Researcher: The target is a 3-ketoacyl-ACP reductase from Pseudomonadota. The site spans loops and neighbouring helices, and the binder is a nanobody.

Target sequence: MTVIVTGAAGVLGGAVCKHLTTQKQQVIGVDLVAPGNDLKGLKSIIVGVDLTKTEAVEAAIARHISPDEEIDGLVNIAGGFVWIPTRDADTETWAKMHAMNFQTTLNMTRAVLPRLKPGRGSIVNIGAFAALRAGTGMGPYTASKAAVAKLTEALSEELKADRIRVNAILPSIIDTPANRKDMPDADFASWVRPQEIAEAIGFLLSPKASGVTGALLPVVGRV

Starting nanobody: QVQLVESGGGLVQAGGSLRLSCGASGTKARLVQMGWYRQASGKQRELVASISKDGFTIYADSVKGRFTISRDNAKNTVYLQMNSLKPEDTAVYYCKAVRPRLEDFDEYWGQGTQVTVSS

A model of the two together, with the target as the first chain:
Amino acid sequence: MTVIVTGAAGVLGGAVCKHLTTQKQQVIGVDLVAPGNDLKGLKSIIVGVDLTKTEAVEAAIARHISPDEEIDGLVNIAGGFVWIPTRDADTETWAKMHAMNFQTTLNMTRAVLPRLKPGRGSIVNIGAFAALRAGTGMGPYTASKAAVAKLTEALSEELKADRIRVNAILPSIIDTPANRKDMPDADFASWVRPQEIAEAIGFLLSPKASGVTGALLPVVGRV
Amino acid sequence: QVQLVESGGGLVQAGGSLRLSCGASGTKARLVQMGWYRQASGKQRELVASISKDGFTIYADSVKGRFTISRDNAKNTVYLQMNSLKPEDTAVYYCKAVRPRLEDFDEYWGQGTQVTVSS
Repeated sequence: MTVIVTGAAGVLGGAVCKHLTTQKQQVIGVDLVAPGNDLKGLKSIIVGVDLTKTEAVEAAIARHISPDEEIDGLVNIAGGFVWIPTRDADTETWAKMHAMNFQTTLNMTRAVLPRLKPGRGSIVNIGAFAALRAGTGMGPYTASKAAVAKLTEALSEELKADRIRVNAILPSIIDTPANRKDMPDADFASWVRPQEIAEAIGFLLSPKASGVTGALLPVVGRV
Repeated sequence: QVQLVESGGGLVQAGGSLRLSCGASGTKARLVQMGWYRQASGKQRELVASISKDGFTIYADSVKGRFTISRDNAKNTVYLQMNSLKPEDTAVYYCKAVRPRLEDFDEYWGQGTQVTVSS
């Protein structure tokens, strides 16, 4: 299988790329920056792409992936976070979270969709478990992640005739070095590990998930 | 306990500049959001600028183009460079920091520093 993974330079994207290459799959990484040296065996790496810009994404895909090349999967991991109460957030803040979390997923999906293999194609998006019930300061972030969930559901229905599946993972707090710095006193063992998310993504991409489409799957560790 | 200490306030003539700084102590945690609020006499406290640990910035419309927020993550310190100051910028400026918890966030406030802009 050939799978495109966005956010490949990040902790979660890196774990997904590593998992898929360990499963002998061909992986095309996409990120603004180059991944670290610990990511080996990728088919290729597309760097310097601002996924919030529709034309940049279309140009990058056209330049690096032949129109005749069939892609088996797309994993949309790229995103961002801000905490800000609604009274403090300007319109640009809401637009920026929408761009980073939703527009990036939409742009990549639209650019890759013509290359997805009918009958085997699978898209996996990253939502957020917190978007099921937003808390204080979570408005812009969780609204954008809820939009990803709705795109997942809508597109899964639209693509049923093509036998292309569309699902999302809804993670809780992920055990990453950055998150540990944010919460050094937390019980890290309760957090979901990047590998656990990668294994769930691998399942959703695989033929073993042939009956699964339109799912919003919590992957939350013990949180 | 997380303690926020502001500095850099004072009296300045209109058109002048000031730089506020705010250091956080009492935690090893990296603060996911830090920012500046201000409260003029008789008014509600309002956001001036906010910055995430990843450098994402938010500015009030009234200060865009004149103020710049920045932070030093290693020191848990946030800065506000205030240029082209106007009398309406006169207020007590408060530092705010946000610390994540598993399902919620803790908000901390500094004691405030007075900024007075004379005409």

How do they meet?

Modeller: Every structure and outcome here is computed, not measured. Numbering runs sequentially along each chain, without an antibody scheme. CDR1 lies near target Asp182, CDR2 reaches target Val82 and Ile84, and CDR3 covers target Trp83.

Researcher: Would I regret ordering the nanobody with p.Tyr59Phe, p.Val98His and p.Phe105Tyr?

Modeller: Probably; predicted binding gets far worse. In CDR3, His98 and Tyr105 still meet target Trp83, but position 105 loses target Phe81 and Met138. The added hydroxyl may suit that greasy patch poorly, though the mutations aren't separated. CDR2 position 59 only grazes the target either way.

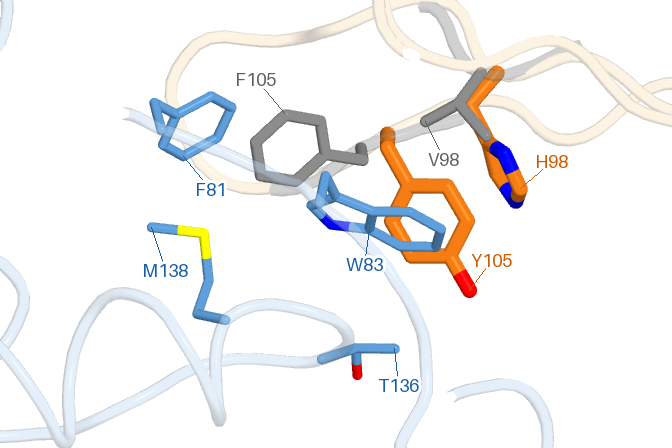
Mutations p.Phe105Tyr and p.Val98His, old side chains gray and new orange, with target Phe81, Trp83 and Met138 in blue. Only one of the repeated predictions is pictured each time, with dashes for its possible hydrogen bonds; the description keeps to bonds found in a majority of the models.

Researcher: From the start again, is p.Val32Ile with p.Gln33Phe and p.Lys53Arg a gain, a loss or neutral?

Modeller: A predicted gain, making this the running best. In CDR1, Ile32 adds target Trp83, and Phe33 settles against target Trp83 and Ile84, where glutamine hardly engaged. CDR2's Arg53 keeps the salt bridge to target Asp182. Fuller hydrophobic packing is plausible, but no single mutation can take credit.

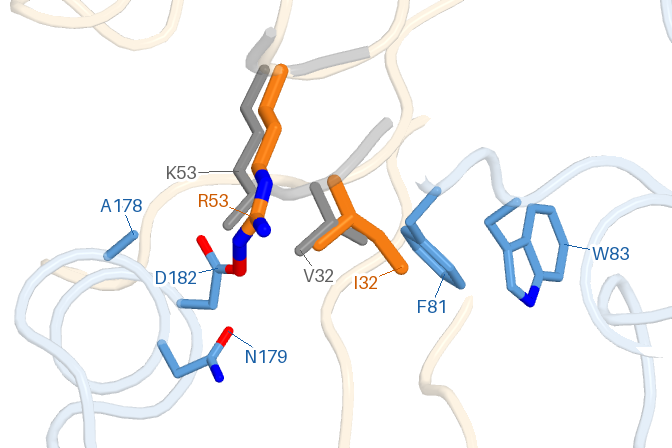
Mutations p.Lys53Arg and p.Val32Ile with target Trp83, Asn179 and Asp182.

Researcher: Is adding p.Arg30His, p.Arg53Leu and p.Phe105Ala harmful or helpful?

Modeller: Very harmful, apparently: the prediction finds no reliable pose. Both arginines formed salt bridges with target Asp182, and Phe105 covered target Trp83 and Met138. Removing charge and bulk together may leave too little anchorage.

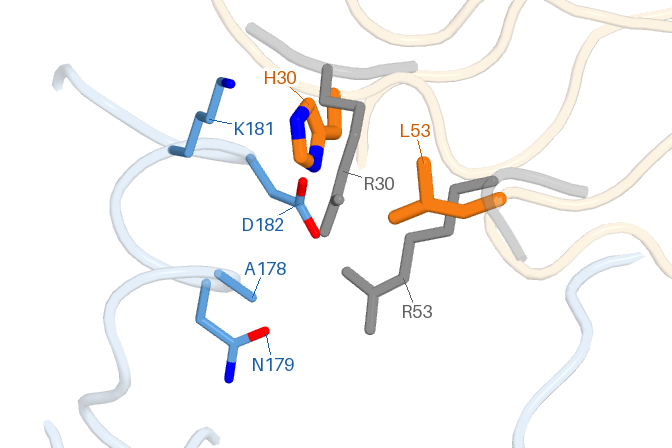
Mutations p.Arg30His and p.Arg53Leu with target Ala178, Lys181 and Asp182.

Researcher: How would you categorise p.Ile32Phe, p.Arg53Lys and p.Phe56Leu together?

Modeller: Strongly affinity-reducing, as modelled. Phe32 adds target Phe81, Lys53 retains the salt bridge, and CDR2's Leu56 loses target Thr93. Those modest shifts don't explain so large a drop.

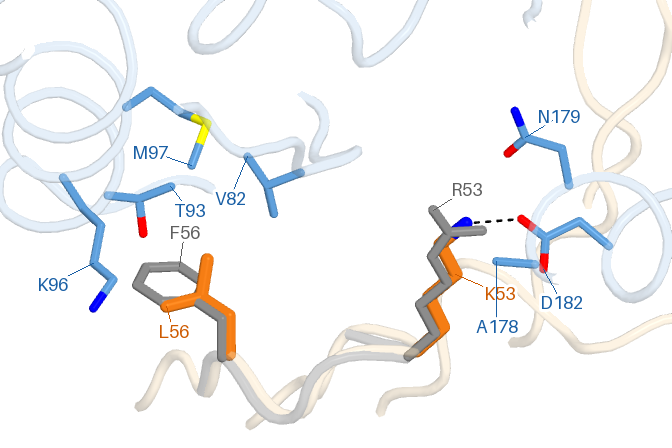
Mutations p.Phe56Leu and p.Arg53Lys with target Val82, Thr93, Lys96 and Asp182.

Researcher: After p.Arg30Ile, p.Ile32Val and p.Leu102Gly, how well does it bind?

Modeller: Far less well than the running best, by prediction. Ile30 keeps CDR1's backbone hydrogen bond to target Lys181, but loses arginine's bond to the target Ala178 backbone and its salt bridge. Val32 loses target Trp83, and CDR3's Gly102 gives up target Val223. Any of these could contribute.

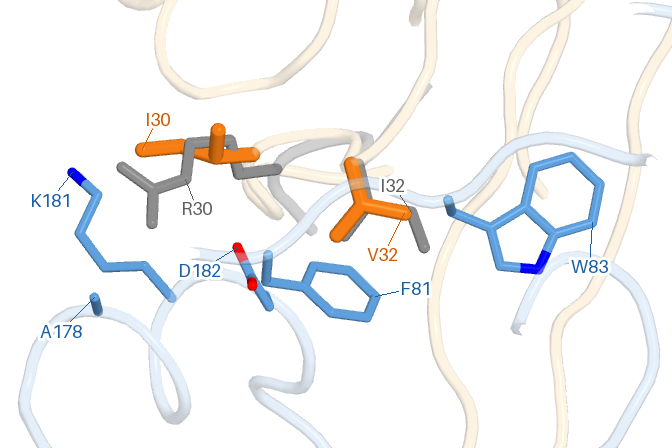
Mutations p.Arg30Ile and p.Ile32Val with target Trp83, Ala178, Lys181 and Asp182.

Researcher: Does p.Leu102Tyr represent an improvement?

Modeller: No, a predicted regression. Leucine rests against target Val223, whereas tyrosine merely brushes target Met183. This spot seems to suit a compact aliphatic side chain better than a long, polar-tipped ring.

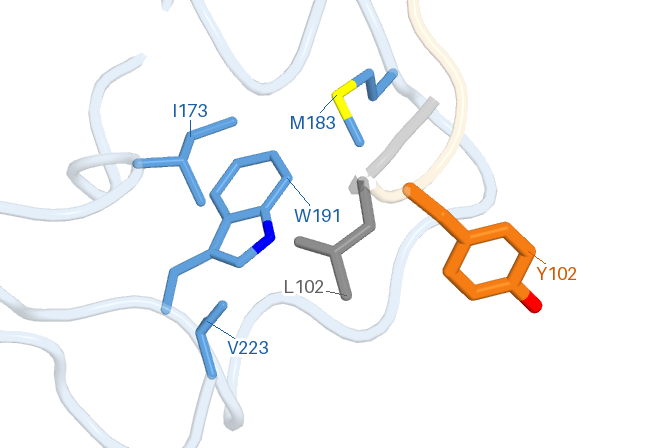
Mutation p.Leu102Tyr with target Ile173, Met183, Trp191 and Val223.

Researcher: Is p.Phe105Lys something I'd regret ordering?

Modeller: Probably; computed binding gets much worse. Lysine still reaches target Trp83 but loses target Met138. Nanobody Ile32 also loses target Asp182, and nanobody Glu107 loses target Trp83. A flexible, charged chain presumably cannot replace a flat ring on this nonpolar surface.

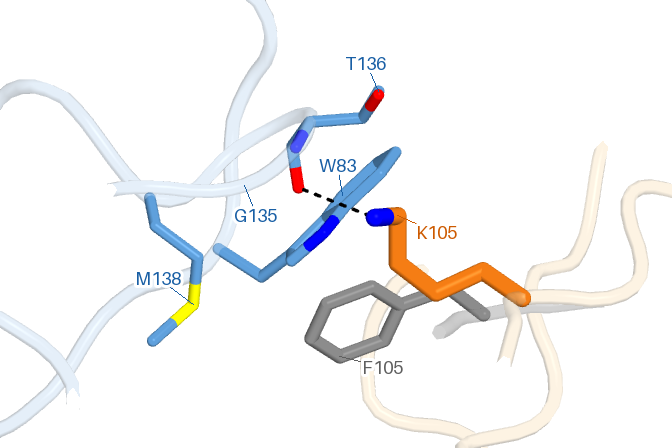
Mutation p.Phe105Lys with target Trp83, Thr136 and Met138.

Researcher: Label p.Ile58His as gain, loss or neutral.

Modeller: A predicted loss. This CDR2 position trades packing against target Ile84 and Thr93 for contact and a hydrogen bond with target Asp90. Nanobody Phe56 also exchanges target Thr93 for target Met100. The polar bond apparently doesn't repay the lost hydrophobic fit.

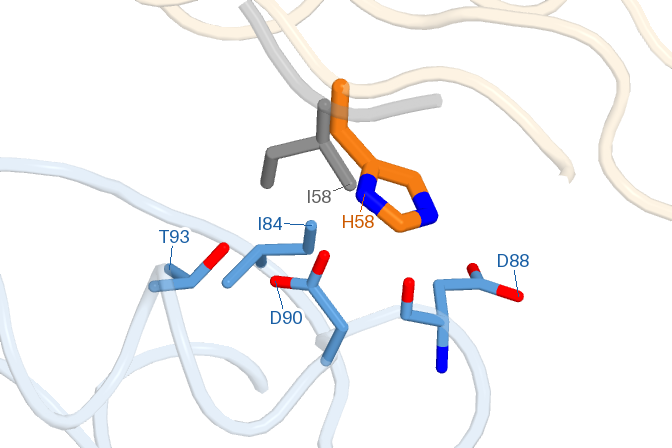
Mutation p.Ile58His with target Ile84, Asp90 and Thr93.

Researcher: Is p.Ala29Glu harmful or helpful?

Modeller: Very harmful, the prediction suggests. This CDR1 residue keeps target Pro184 and now also touches target Asp182, while nanobody Glu107 loses target Trp83. Bringing a carboxylate against an acidic residue may cause repulsion, so an extra contact needn't help.

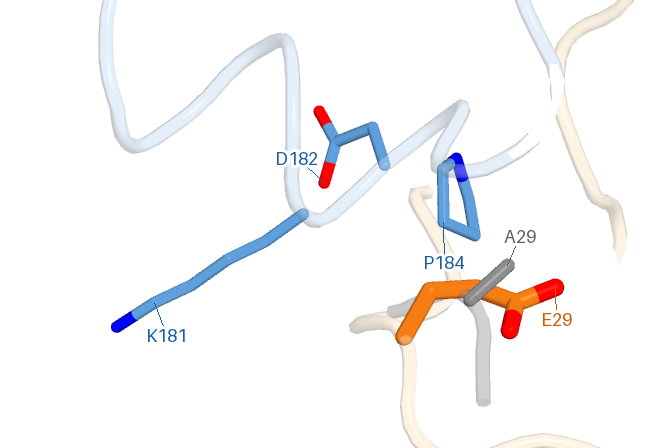
Mutation p.Ala29Glu with target Lys181, Asp182 and Pro184.

Researcher: Categorise p.Ser52Asn: affinity-enhancing, reducing or neutral?

Modeller: Affinity-enhancing, as predicted, and it becomes the running best. Serine in CDR2 scarcely reaches target Val82. Asparagine lies against it and hydrogen-bonds to the target Trp83 backbone. The longer amide probably spans a gap that serine cannot.

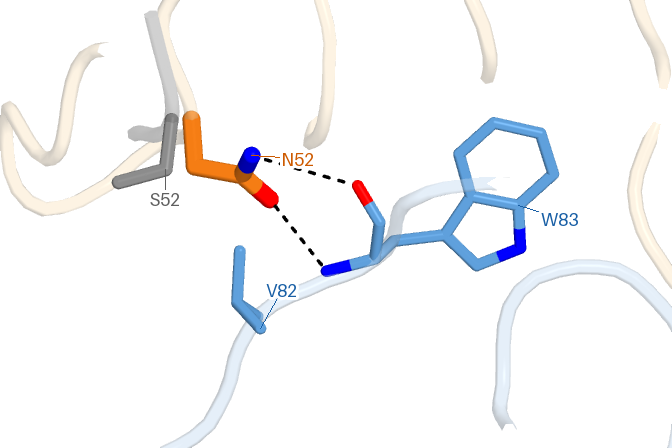
Mutation p.Ser52Asn with target Val82 and Trp83.

Researcher: After adding p.Pro100Arg, how well does it bind?

Modeller: Better than before, in the model, so this mutant is the new running best. Proline in CDR3 touches target Asp182 and Met183; arginine keeps only the latter. The contacts don't explain the gain, though positive charge might suit the acidic surroundings.

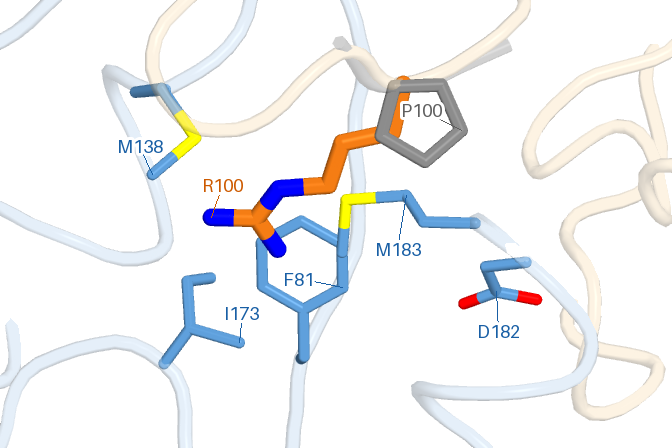
Mutation p.Pro100Arg with target Phe81, Asp182 and Met183.

Researcher: Does p.Arg53Tyr improve binding?

Modeller: No, it is a computed regression. In the running best, Arg53 pairs with target Asp182 and hydrogen-bonds to target Asn179. Tyrosine finds no lasting partner, and nanobody Phe33 loses target Ile84. A neutral ring seems a poor substitute for that charge pairing.

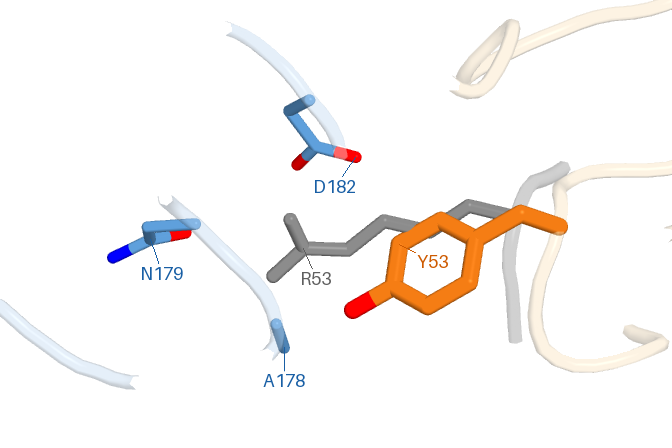
Mutation p.Arg53Tyr with target Ala178, Asn179 and Asp182.

Researcher: Would I regret ordering p.Ile32Asp with p.Phe33Tyr and p.Arg100Val?

Modeller: Probably; predicted binding is far worse, and the mutant can't be placed with confidence. The original side chains cover target Trp83, Ile84, Asp182 and Met183. Aspartate at nanobody position 32 could repel target Asp182, but its effect isn't isolated.

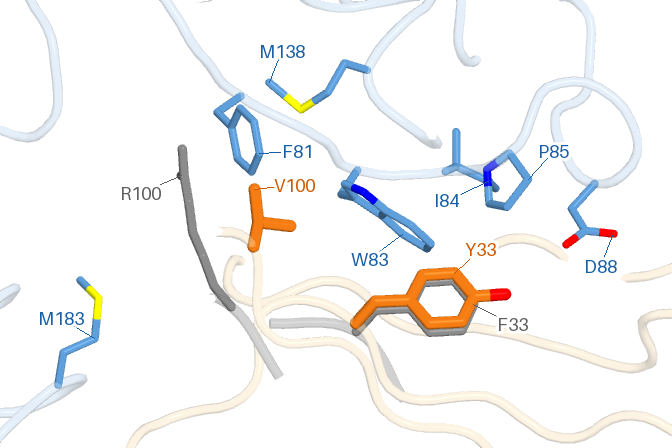
Mutations p.Arg100Val and p.Phe33Tyr with target Trp83, Ile84 and Met183.

Researcher: Gain, loss or neutral for p.Lys28Phe, p.Tyr59Gln and p.Arg99Phe?

Modeller: A large predicted loss, with no trustworthy pose. Lys28 in CDR1 and Tyr59 in CDR2 were peripheral, while CDR3's Arg99 formed a salt bridge with target Asp185. Losing positive charge may matter, though the blame can't be divided.

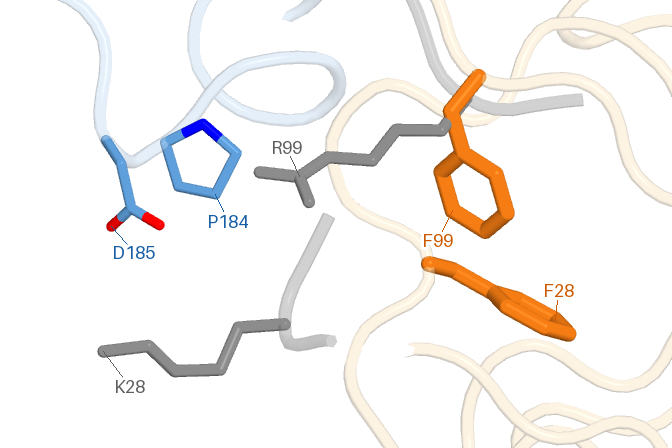
Mutations p.Lys28Phe and p.Arg99Phe, overlaid on the earlier design's pose, with target Pro184 and Asp185.

Researcher: Are p.Phe33Trp, p.Phe56Tyr and p.Arg100Lys together harmful or helpful?

Modeller: Very harmful, as modelled. Tyr56 gains a hydrogen bond to target Thr93 and Lys100 keeps target Met183, but Trp33 loses target Ile84. Nanobody Arg53 and Glu107 also lose target Asn179 and Trp83, respectively. The larger rings may unsettle the fit, though no mutation is tested alone.

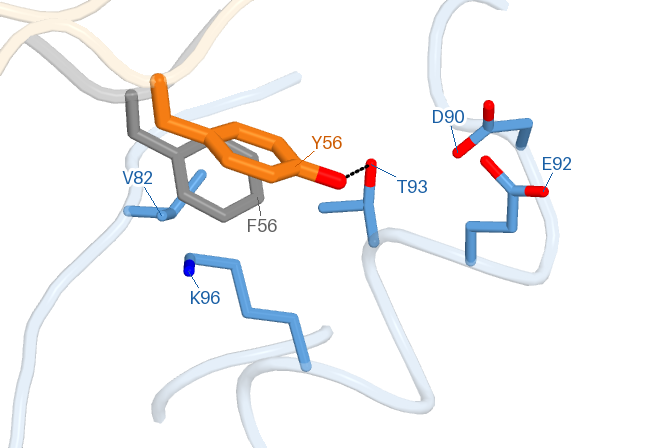
Mutation p.Phe56Tyr with target Val82, Thr93 and Lys96.

Researcher: Which design comes out best overall?

Modeller: The one carrying p.Val32Ile, p.Gln33Phe, p.Ser52Asn, p.Lys53Arg and p.Pro100Arg. Its predicted binding is far better than the start's, and its interface is modelled with confidence.

Final nanobody: QVQLVESGGGLVQAGGSLRLSCGASGTKARLIFMGWYRQASGKQRELVASINRDGFTIYADSVKGRFTISRDNAKNTVYLQMNSLKPEDTAVYYCKAVRRRLEDFDEYWGQGTQVTVSS

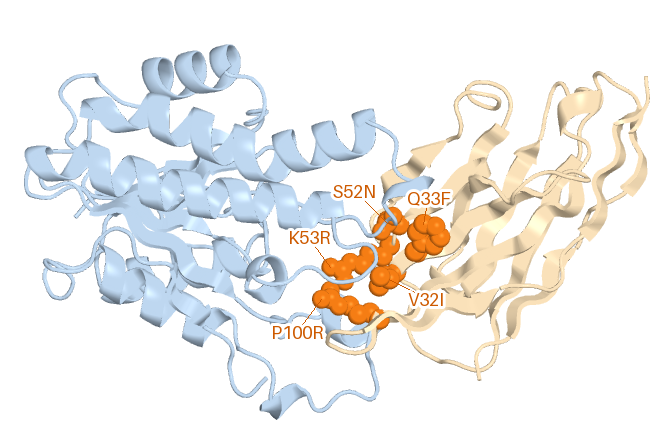
The whole final complex, target pale blue and nanobody pale orange, with side chains that differ from the start as orange spheres.

Researcher: What does this target want from a binder?

Modeller: The predictions favor hydrophobic cover around target Val82, Trp83, Ile84 and Met138. The nanobody supplies it with aliphatic Ile32, Ile58 and Val98 and aromatic Phe33, Phe56 and Phe105, while its Leu102 meets target Ile173 and Val223. Its Asn52 amide bonds to the target backbone, and its framework Tyr37 bonds to target Asp88.

They also favor positive charge along the acidic stretch: nanobody Arg30 and Arg53 at target Asp182, Arg99 at target Asp185, and Arg100 nearby. Several of these preferences rest only on combined mutations.

They disfavor glutamate at nanobody position 29, tyrosine at 53 or 102, histidine at 58 and lysine at 105. A new hydrogen bond looks useful when it adds to the existing packing, and a poor bargain when packing is lost along with it.